# Mutations in a minibinder against a DUF3000 domain-containing protein

The target is a DUF3000 domain-containing protein.

Target sequence: MWYVNERPPEEFVEALLSLRQAGKESKWQIQEVPAPSRLSPYAAALALSAETAHARFVVLYDPQGQPGWDSHFRIVIMARSEIEYEFASDPLLADVVWAWLGEALDAAGAGRHAITGTVTRTESQSFGATELLGGRLHVELRASWSPNTEILGPHLQALDYLMMSLTGTQLHEVV

Starting binder sequence: SDDEDFEALLELLKELGGDEELIELFKELRSHENFEEKVRKIVRILKERHGLNPDQAFSVFKVGGIHPYLILLLVEEEEQQ

Computed backbone of the complex, before any changes:
Amino acid sequence: MWYVNERPPEEFVEALLSLRQAGKESKWQIQEVPAPSRLSPYAAALALSAETAHARFVVLYDPQGQPGWDSHFRIVIMARSEIEYEFASDPLLADVVWAWLGEALDAAGAGRHAITGTVTRTESQSFGATELLGGRLHVELRASWSPNTEILGPHLQALDYLMMSLTGTQLHEVV
Amino acid sequence: SDDEDFEALLELLKELGGDEELIELFKELRSHENFEEKVRKIVRILKERHGLNPDQAFSVFKVGGIHPYLILLLVEEEEQQ
């Protein structure tokens, strides 16, 4: 038999426990989903869902660190939401969405460094029999950063805040 | 690759006696549907049919490239109560 007793490193376990605690306080529907298997020795992934939006929160951990992380951890998110179509003509939309991430991280006290990402906007228009559906606009934010500590709960809370901004809702009582 | 991880997992499962229910659950686990329920069932089967402890269960999942760490930690805590 080639299987061995292998428990995750304590630093990673501490990070996971902080995420579980923050998830209990979230008003979003959160569940663990399969994580990427090839990016780091240890990983975990959470899916957040709402009526018009969904997000993924991935934590990557490597006891040796990796180039560009300047940390043992990397956080990777994706958030996608339908946005009111009238914003399709706003040239600053991507800048605003990116600023919401920074504001969410600050509001949650999620100290981080080496942050990078992209904002993708997708516009579609209906024709013919479906013309009454009109135009649709989606925004997708993809970002990654290195947390300053292994206490990752604030980083998940920041994603909660970002989702509130993307959906234009104040459903969450703790904001 | 994910295919290489799954082949290694199948080799391990064959060494555990070719448990067809367990093999099918691991195949279905690659989708996100009912992920926690499937992980819990796998852990129960590993423990009750194959005598594995929690650390060995972590190793089985890791062989397959599947990292359900939050669920596994929760199950471990529940068993200590």

Every structure and binding effect described here is computed rather than measured.

## Candidate 1: H32I/P68I

The starting design is the current lead. Its loop residue H32 rests against target V33 and P34, while P68, in another loop, grazes target E32. The prediction for H32I/P68I: a far worse binder. No reliable bound structure emerges. Losing proline's rigidity may unsettle its loop, but the two effects cannot be separated.

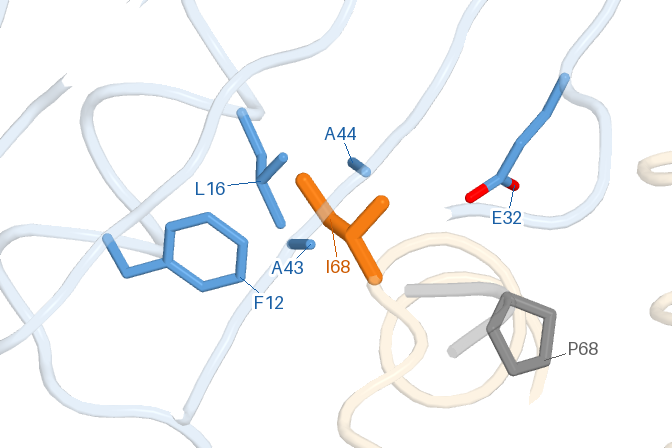
P68I overlaid on the lead's pose, with the old side chain gray, the new one orange, and target residues, including L16, E32 and A44, blue. Dashes in these pictures mark polar contacts in a single prediction; only those that persist from model to model count as bonds in the text.

## Candidate 2: D55S/Y69K

Binder D55, in helix 4, contacts target N5. Y69, in helix 5, nestles among target P8, F12, L16 and Y42, and its backbone hydrogen-bonds to target E32. D55S/Y69K is predicted to make the binder much looser than the current lead. Its placement becomes uncertain, plausibly because charged lysine suits this nonpolar patch poorly, though D55S may contribute.

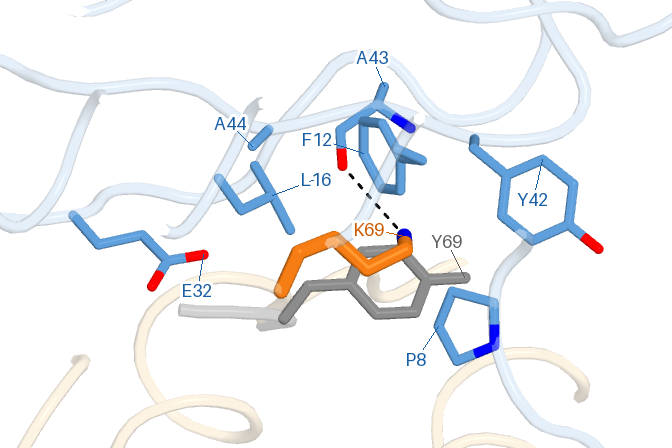
Y69K with target P8, F12, L16, E32 and Y42.

## Candidate 3: Y69K

Here only the binder's tyrosine on that nonpolar patch changes. With Y69K, computed affinity falls steeply. Again there is no dependable pose, so the lysine does harm without D55S. A flexible chain with a charged tip probably cannot replace a broad aromatic face.

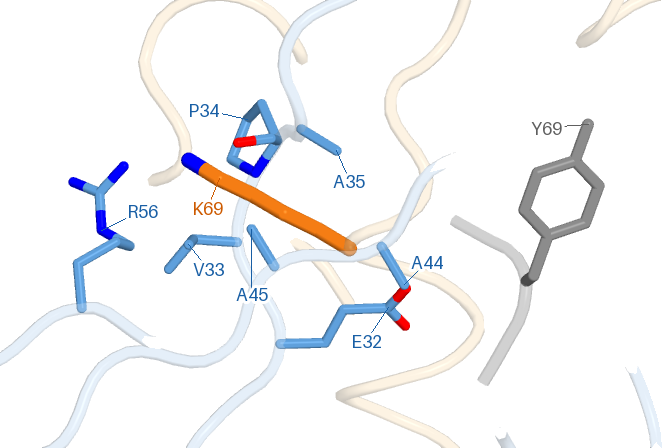
Y69K overlaid on the lead's pose, near target E32, V33, P34 and A44.

## Candidate 4: H32I/P68H

Binder H32, against target V33 and P34, again becomes isoleucine, while P68, beside target E32, becomes histidine. Honestly, the modelled H32I/P68H mutant looks like a big step backward. There are no trustworthy contacts to explain it. As in candidate 1, either I32 or the missing proline could be responsible.

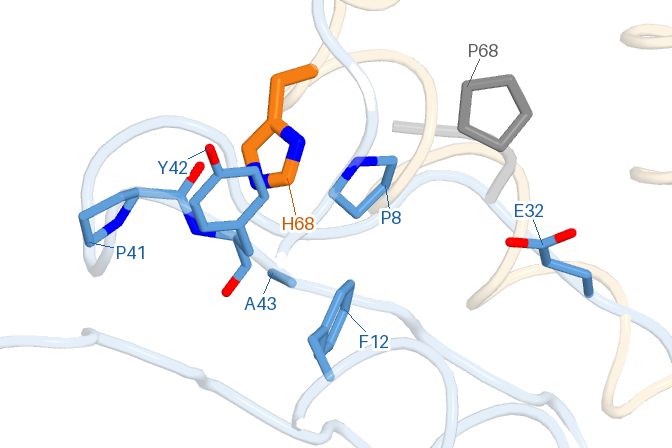
P68H overlaid on the lead's pose, near target F12, E32 and Y42.

## Candidate 5: D5F/Y69E

Binder D5, in helix 1, forms a salt bridge with target R38, and binder Y69 covers the patch around target F12. The expected result of D5F/Y69E: a far worse binder. No clear binding mode is found. Phenylalanine cannot keep the salt bridge and glutamate is costly to bury, so both mutations may hurt.

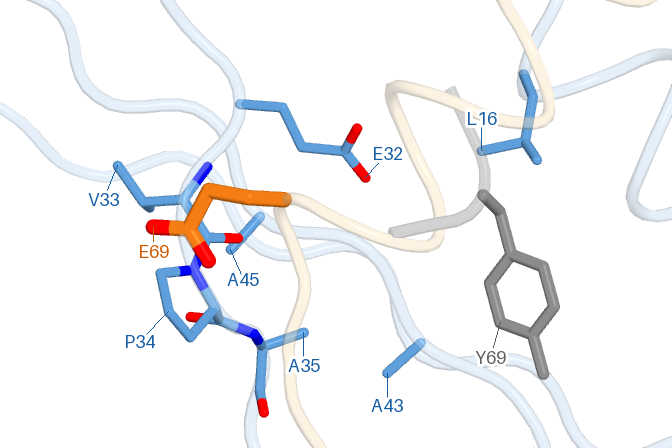
Y69E overlaid on the lead's pose, near target L16, E32 and P34.

## Candidate 6: Y69E

Binder D5 stays, and only the ring against target P8, F12, L16 and Y42 is replaced. In the model, Y69E makes the binder looser than the current lead. The pose remains unresolved. Either charge at position 69 is unfavorable, which points to lost packing. The drop is milder than in candidate 5, hinting that D5F has its own cost.

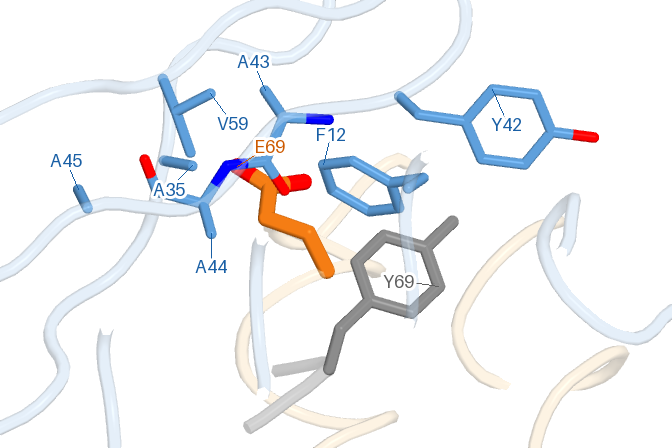
Y69E overlaid on the lead's pose, near target F12, Y42 and A44.

## Candidate 7: F35H/K62G

Binder F35, in helix 3, lies across target E32, V33 and P34. K62, in helix 4, touches target E6 and forms a salt bridge with it. F35H/K62G modifies both, and predicted affinity falls sharply. The complex is too uncertain to inspect. Histidine is more polar than phenylalanine, and glycine tends to destabilize helices, so either could account for the loss.

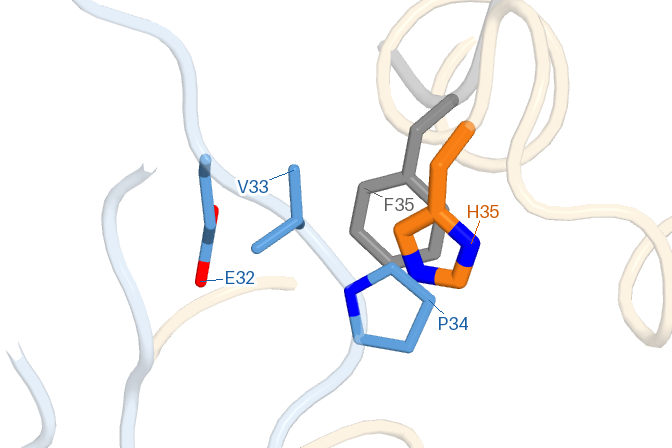
F35H overlaid on the lead's pose, near target E32, V33 and P34.

## Candidate 8: N53H/Q56F

The binder's loop residue N53 brushes target N5, and Q56, in helix 4, leans on target Y3. As computed, N53H/Q56F looks like a major setback. Although phenylalanine can in principle stack with tyrosine, no credible pose appears, and the cause stays open.

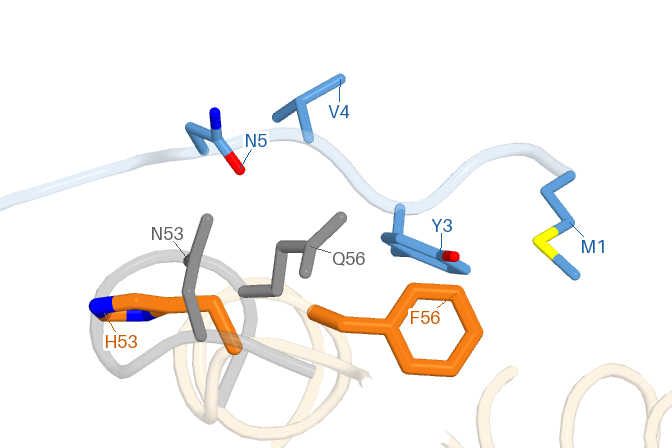
N53H/Q56F overlaid on the lead's pose, near target Y3, V4 and N5.

## Candidate 9: K62R

Binder K62, the salt-bridge partner of target E6, becomes another cation. The forecast for K62R: essentially no change in binding. R62 leaves E6, hydrogen-bonds to the backbone of target P41 and lies against target Y42. One set of contacts apparently offsets the other. The starting design remains the current lead.

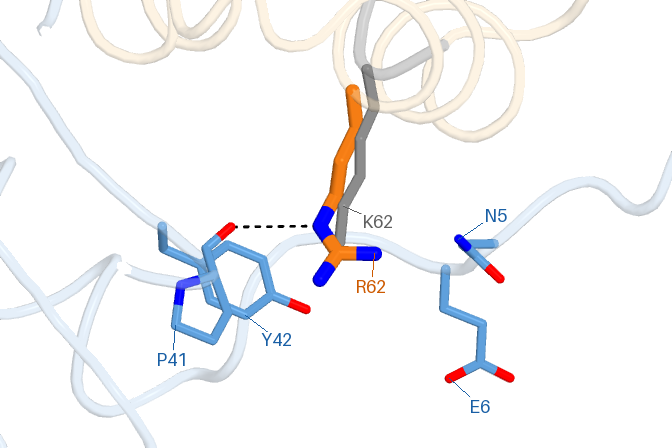
K62R with target E6, P41 and Y42.

## Candidate 10: H32S/V63A

Binder H32 contacts target V33 and P34, while V63, in helix 4, just reaches target W2. H32S/V63A is expected to make the binder tighter than the current lead. S32 keeps only the V33 contact, and A63 has no lasting partner, so the contacts do not explain the gain. Smaller side chains may ease the fit, but neither is tested alone. Both mutations carry forward.

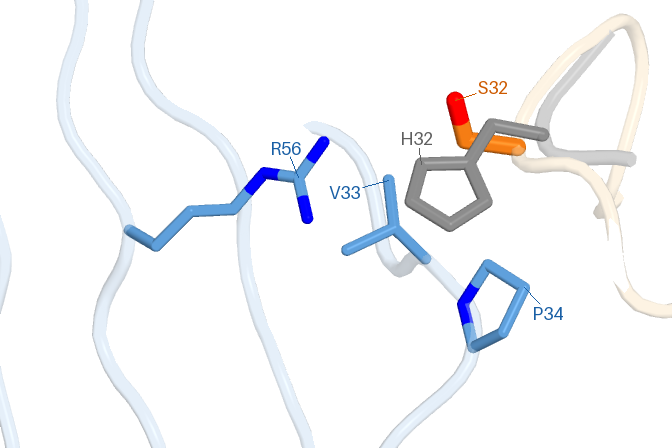
H32S with target V33, P34 and R56.

## Candidate 11: S31T/L70V

The binder's loop residue S31 skims target P34. L70, in helix 5, fits against target L16, E32 and L46, and its backbone hydrogen-bonds to that glutamate. Through S31T/L70V, modelled affinity drops a long way. The binder can no longer be placed reliably. Valine is shorter than leucine and less suited to helices, making L70V the likelier culprit, though S31T is not ruled out.

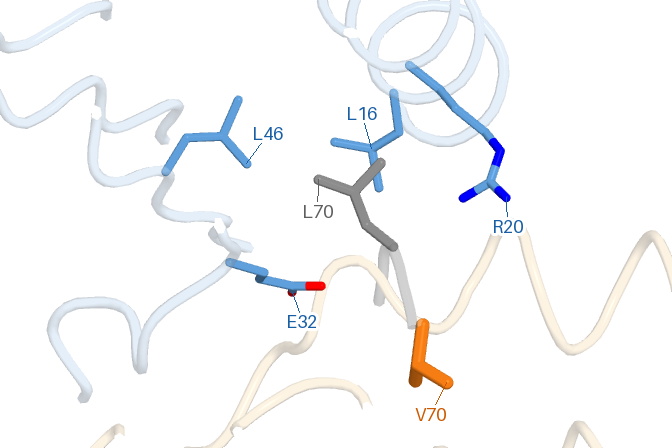
L70V with target L16, R20, E32 and L46.

## Candidate 12: A57V

Binder A57, in helix 4, makes no persistent contact with the target. Honestly, the A57V mutant looks like an improvement in the prediction. V57 has no regular target partner either, but binder E15 gains a hydrogen bond to target W2, and binder K62 gains one to the backbone of target P41. The larger side chain may adjust the binder's internal packing and so reposition its surface. A57V joins the current lead.

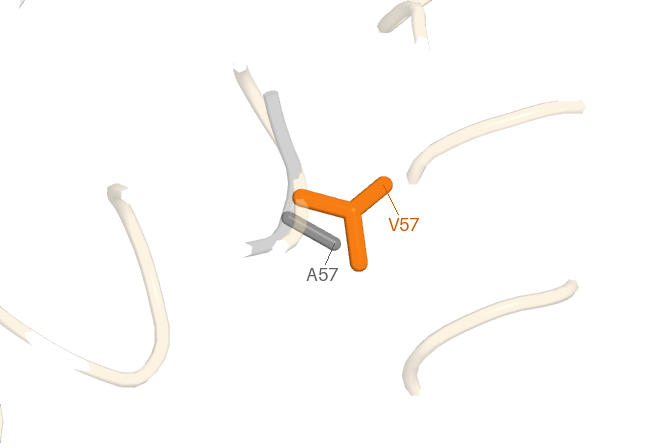
A57V, with no target residue near enough to draw.

## Candidate 13: L12I/P68R

Binder L12, in helix 1, sits against target W2, and binder P68 lightly meets target E32. The computed verdict on L12I/P68R: a far worse binder.

I12 retains W2. R68 reaches target P41 and Y42 but brings its positive charge close to target R38. The binder shifts and picks up contacts with target E32 and Y3, while its D55, K62 and Y69 lose their hold on target R7, P8 or P41. Charge repulsion and an altered loop are plausible causes.

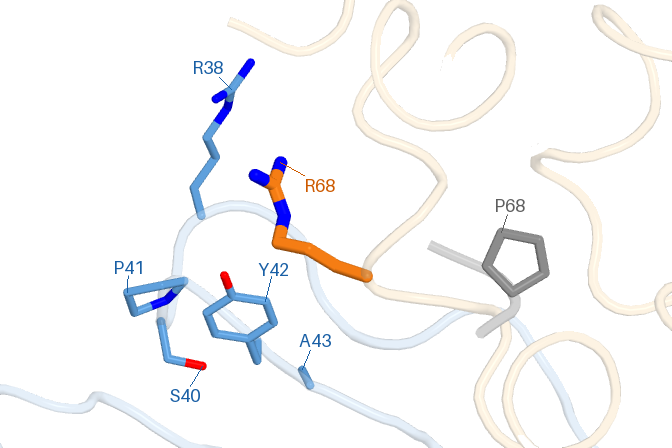
P68R, with the lead overlaid on the new pose, near target R38, P41 and Y42.

## Candidate 14: L12I/P54M

Binder L12, on target W2, now changes along with P54, a helix 4 residue in marginal contact with target R7. L12I/P54M is predicted to make the binder tighter than the current lead. I12 moves to target Y3, and M54 still only grazes R7. The benefit could come from repacking or from a change within helix 4, and both mutations carry forward. Since I12 is tolerated here, P68R is the stronger suspect in candidate 13.

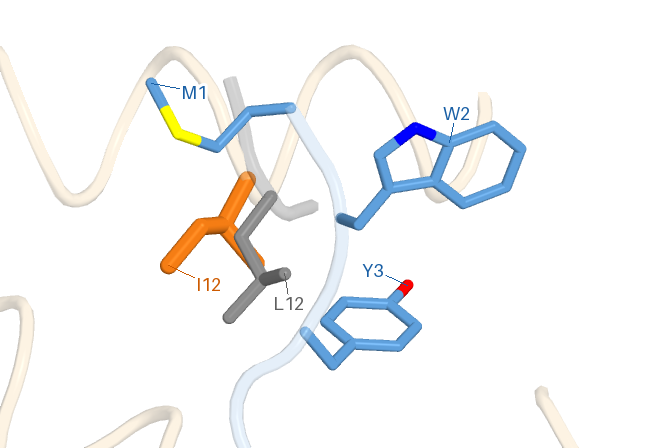
L12I with target M1, W2 and Y3.

## Candidate 15: H67L/P68A

The binder's loop residue H67 lies against target Y42 and A43 and hydrogen-bonds to the A43 backbone. Its neighbor P68 brushes target E32. With H67L/P68A, expected affinity falls heavily.

L67 keeps only Y42, as its side chain cannot hydrogen-bond, and A68 meets target L16 and A44. The binder moves, breaking its D5 salt bridge to target R38 and losing packing against target R7 and E6. This loop probably helps orient the whole binder.

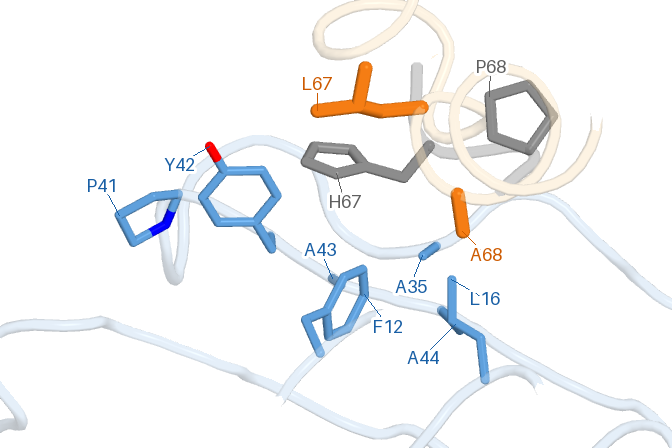
H67L/P68A with target L16, Y42, A43 and A44.

## Candidate 16: H67W/L70N

Binder H67 holds target Y42 and A43, while binder L70 covers target L16, E32 and L46. In the model, H67W/L70N looks like a large step backward.

W67 touches Y42 but loses A43. N70 keeps the backbone bond to E32 and adds another hydrogen bond there, yet gives up both target leucines. Elsewhere, binder E36 engages target Q31 and E32, while contacts with target R7, E6 and P41 are lost. The new polar bonds seem a poor exchange for nonpolar packing and the histidine's hydrogen bond.

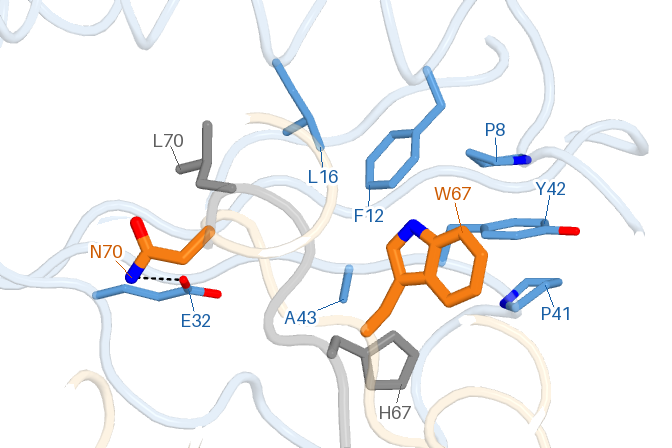
H67W/L70N with target L16, E32, Y42 and A43.

## Candidate 17: F35V/Y69I

Binder F35 spans target E32, V33 and P34, and binder Y69 spans target P8, F12, L16 and Y42. The prediction for F35V/Y69I: a much worse binder.

V35 loses V33 and I69 loses Y42, though their other contacts persist. Binder S32 also lets go of target V33, and a new salt bridge from binder E33 to target R56 does not compensate. Hydrophobicity alone appears insufficient, and one or both sites probably need the reach of an aromatic ring.

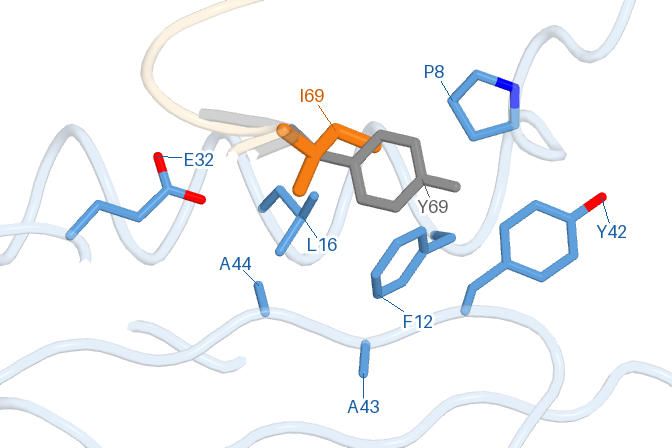
Y69I with target P8, F12, L16 and Y42.

## Candidate 18: S31I

Binder S31 sits in a loop, only just touching target P34. By computation, S31I leaves the binder neither appreciably tighter nor looser than the current lead. I31 finds no stable target contact, so its added nonpolar surface presumably goes unused. The mutation is not kept.

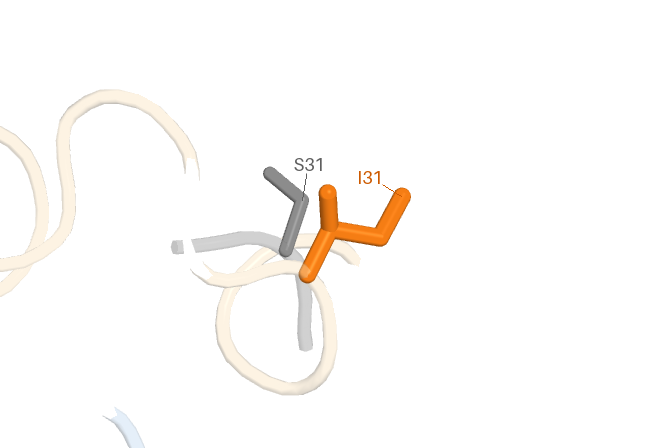
S31I, with no target residue near enough to draw.

## What the target wants from a binder

The best design is candidate 14, which carries L12I/H32S/P54M/A57V/V63A. It is predicted to bind far better than the start, and its interface is modelled with confidence.

Final sequence: SDDEDFEALLEILKELGGDEELIELFKELRSSENFEEKVRKIVRILKERHGLNMDQVFSVFKAGGIHPYLILLLVEEEEQQ

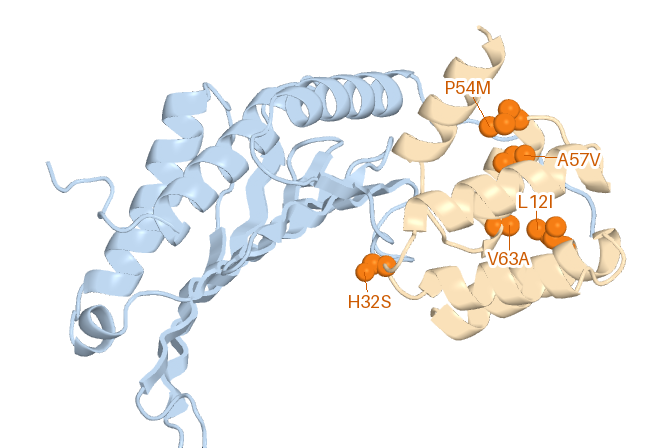
The final complex, with the target pale blue, the binder pale orange, and side chains that differ from the start as orange spheres.

The predictions favor a nonpolar center on binder helix 5: an aromatic Y69 against target P8, F12, L16 and Y42, and leucine at 70 against target L16 and L46. Binder L73 extends this surface to target V13, and the backbone of binder residues 69 to 71 hydrogen-bonds to target E32. They also favor keeping binder F35 over target V33 and P34, a hydrogen-bonding H67 at target A43, and proline at 68, although the evidence for 35, 67, 68 and 70 comes from paired mutations.

Around this center, the favored design pairs its acidic D5 with target R38, D55 and E76 with target R7, and E77 with target R20. Binder S59 hydrogen-bonds to the target backbone at V4 and E6, and position 62 accepts lysine or arginine.

The predicted gains come from changes outside the center: small residues at binder 32 and 63 together, valine at 57, and I12 with M54. The predictions argue against a charge at 69, and more tentatively against shrinking the large nonpolar side chains, remodelling the loop at 67 and 68, or placing a cation beside target R38.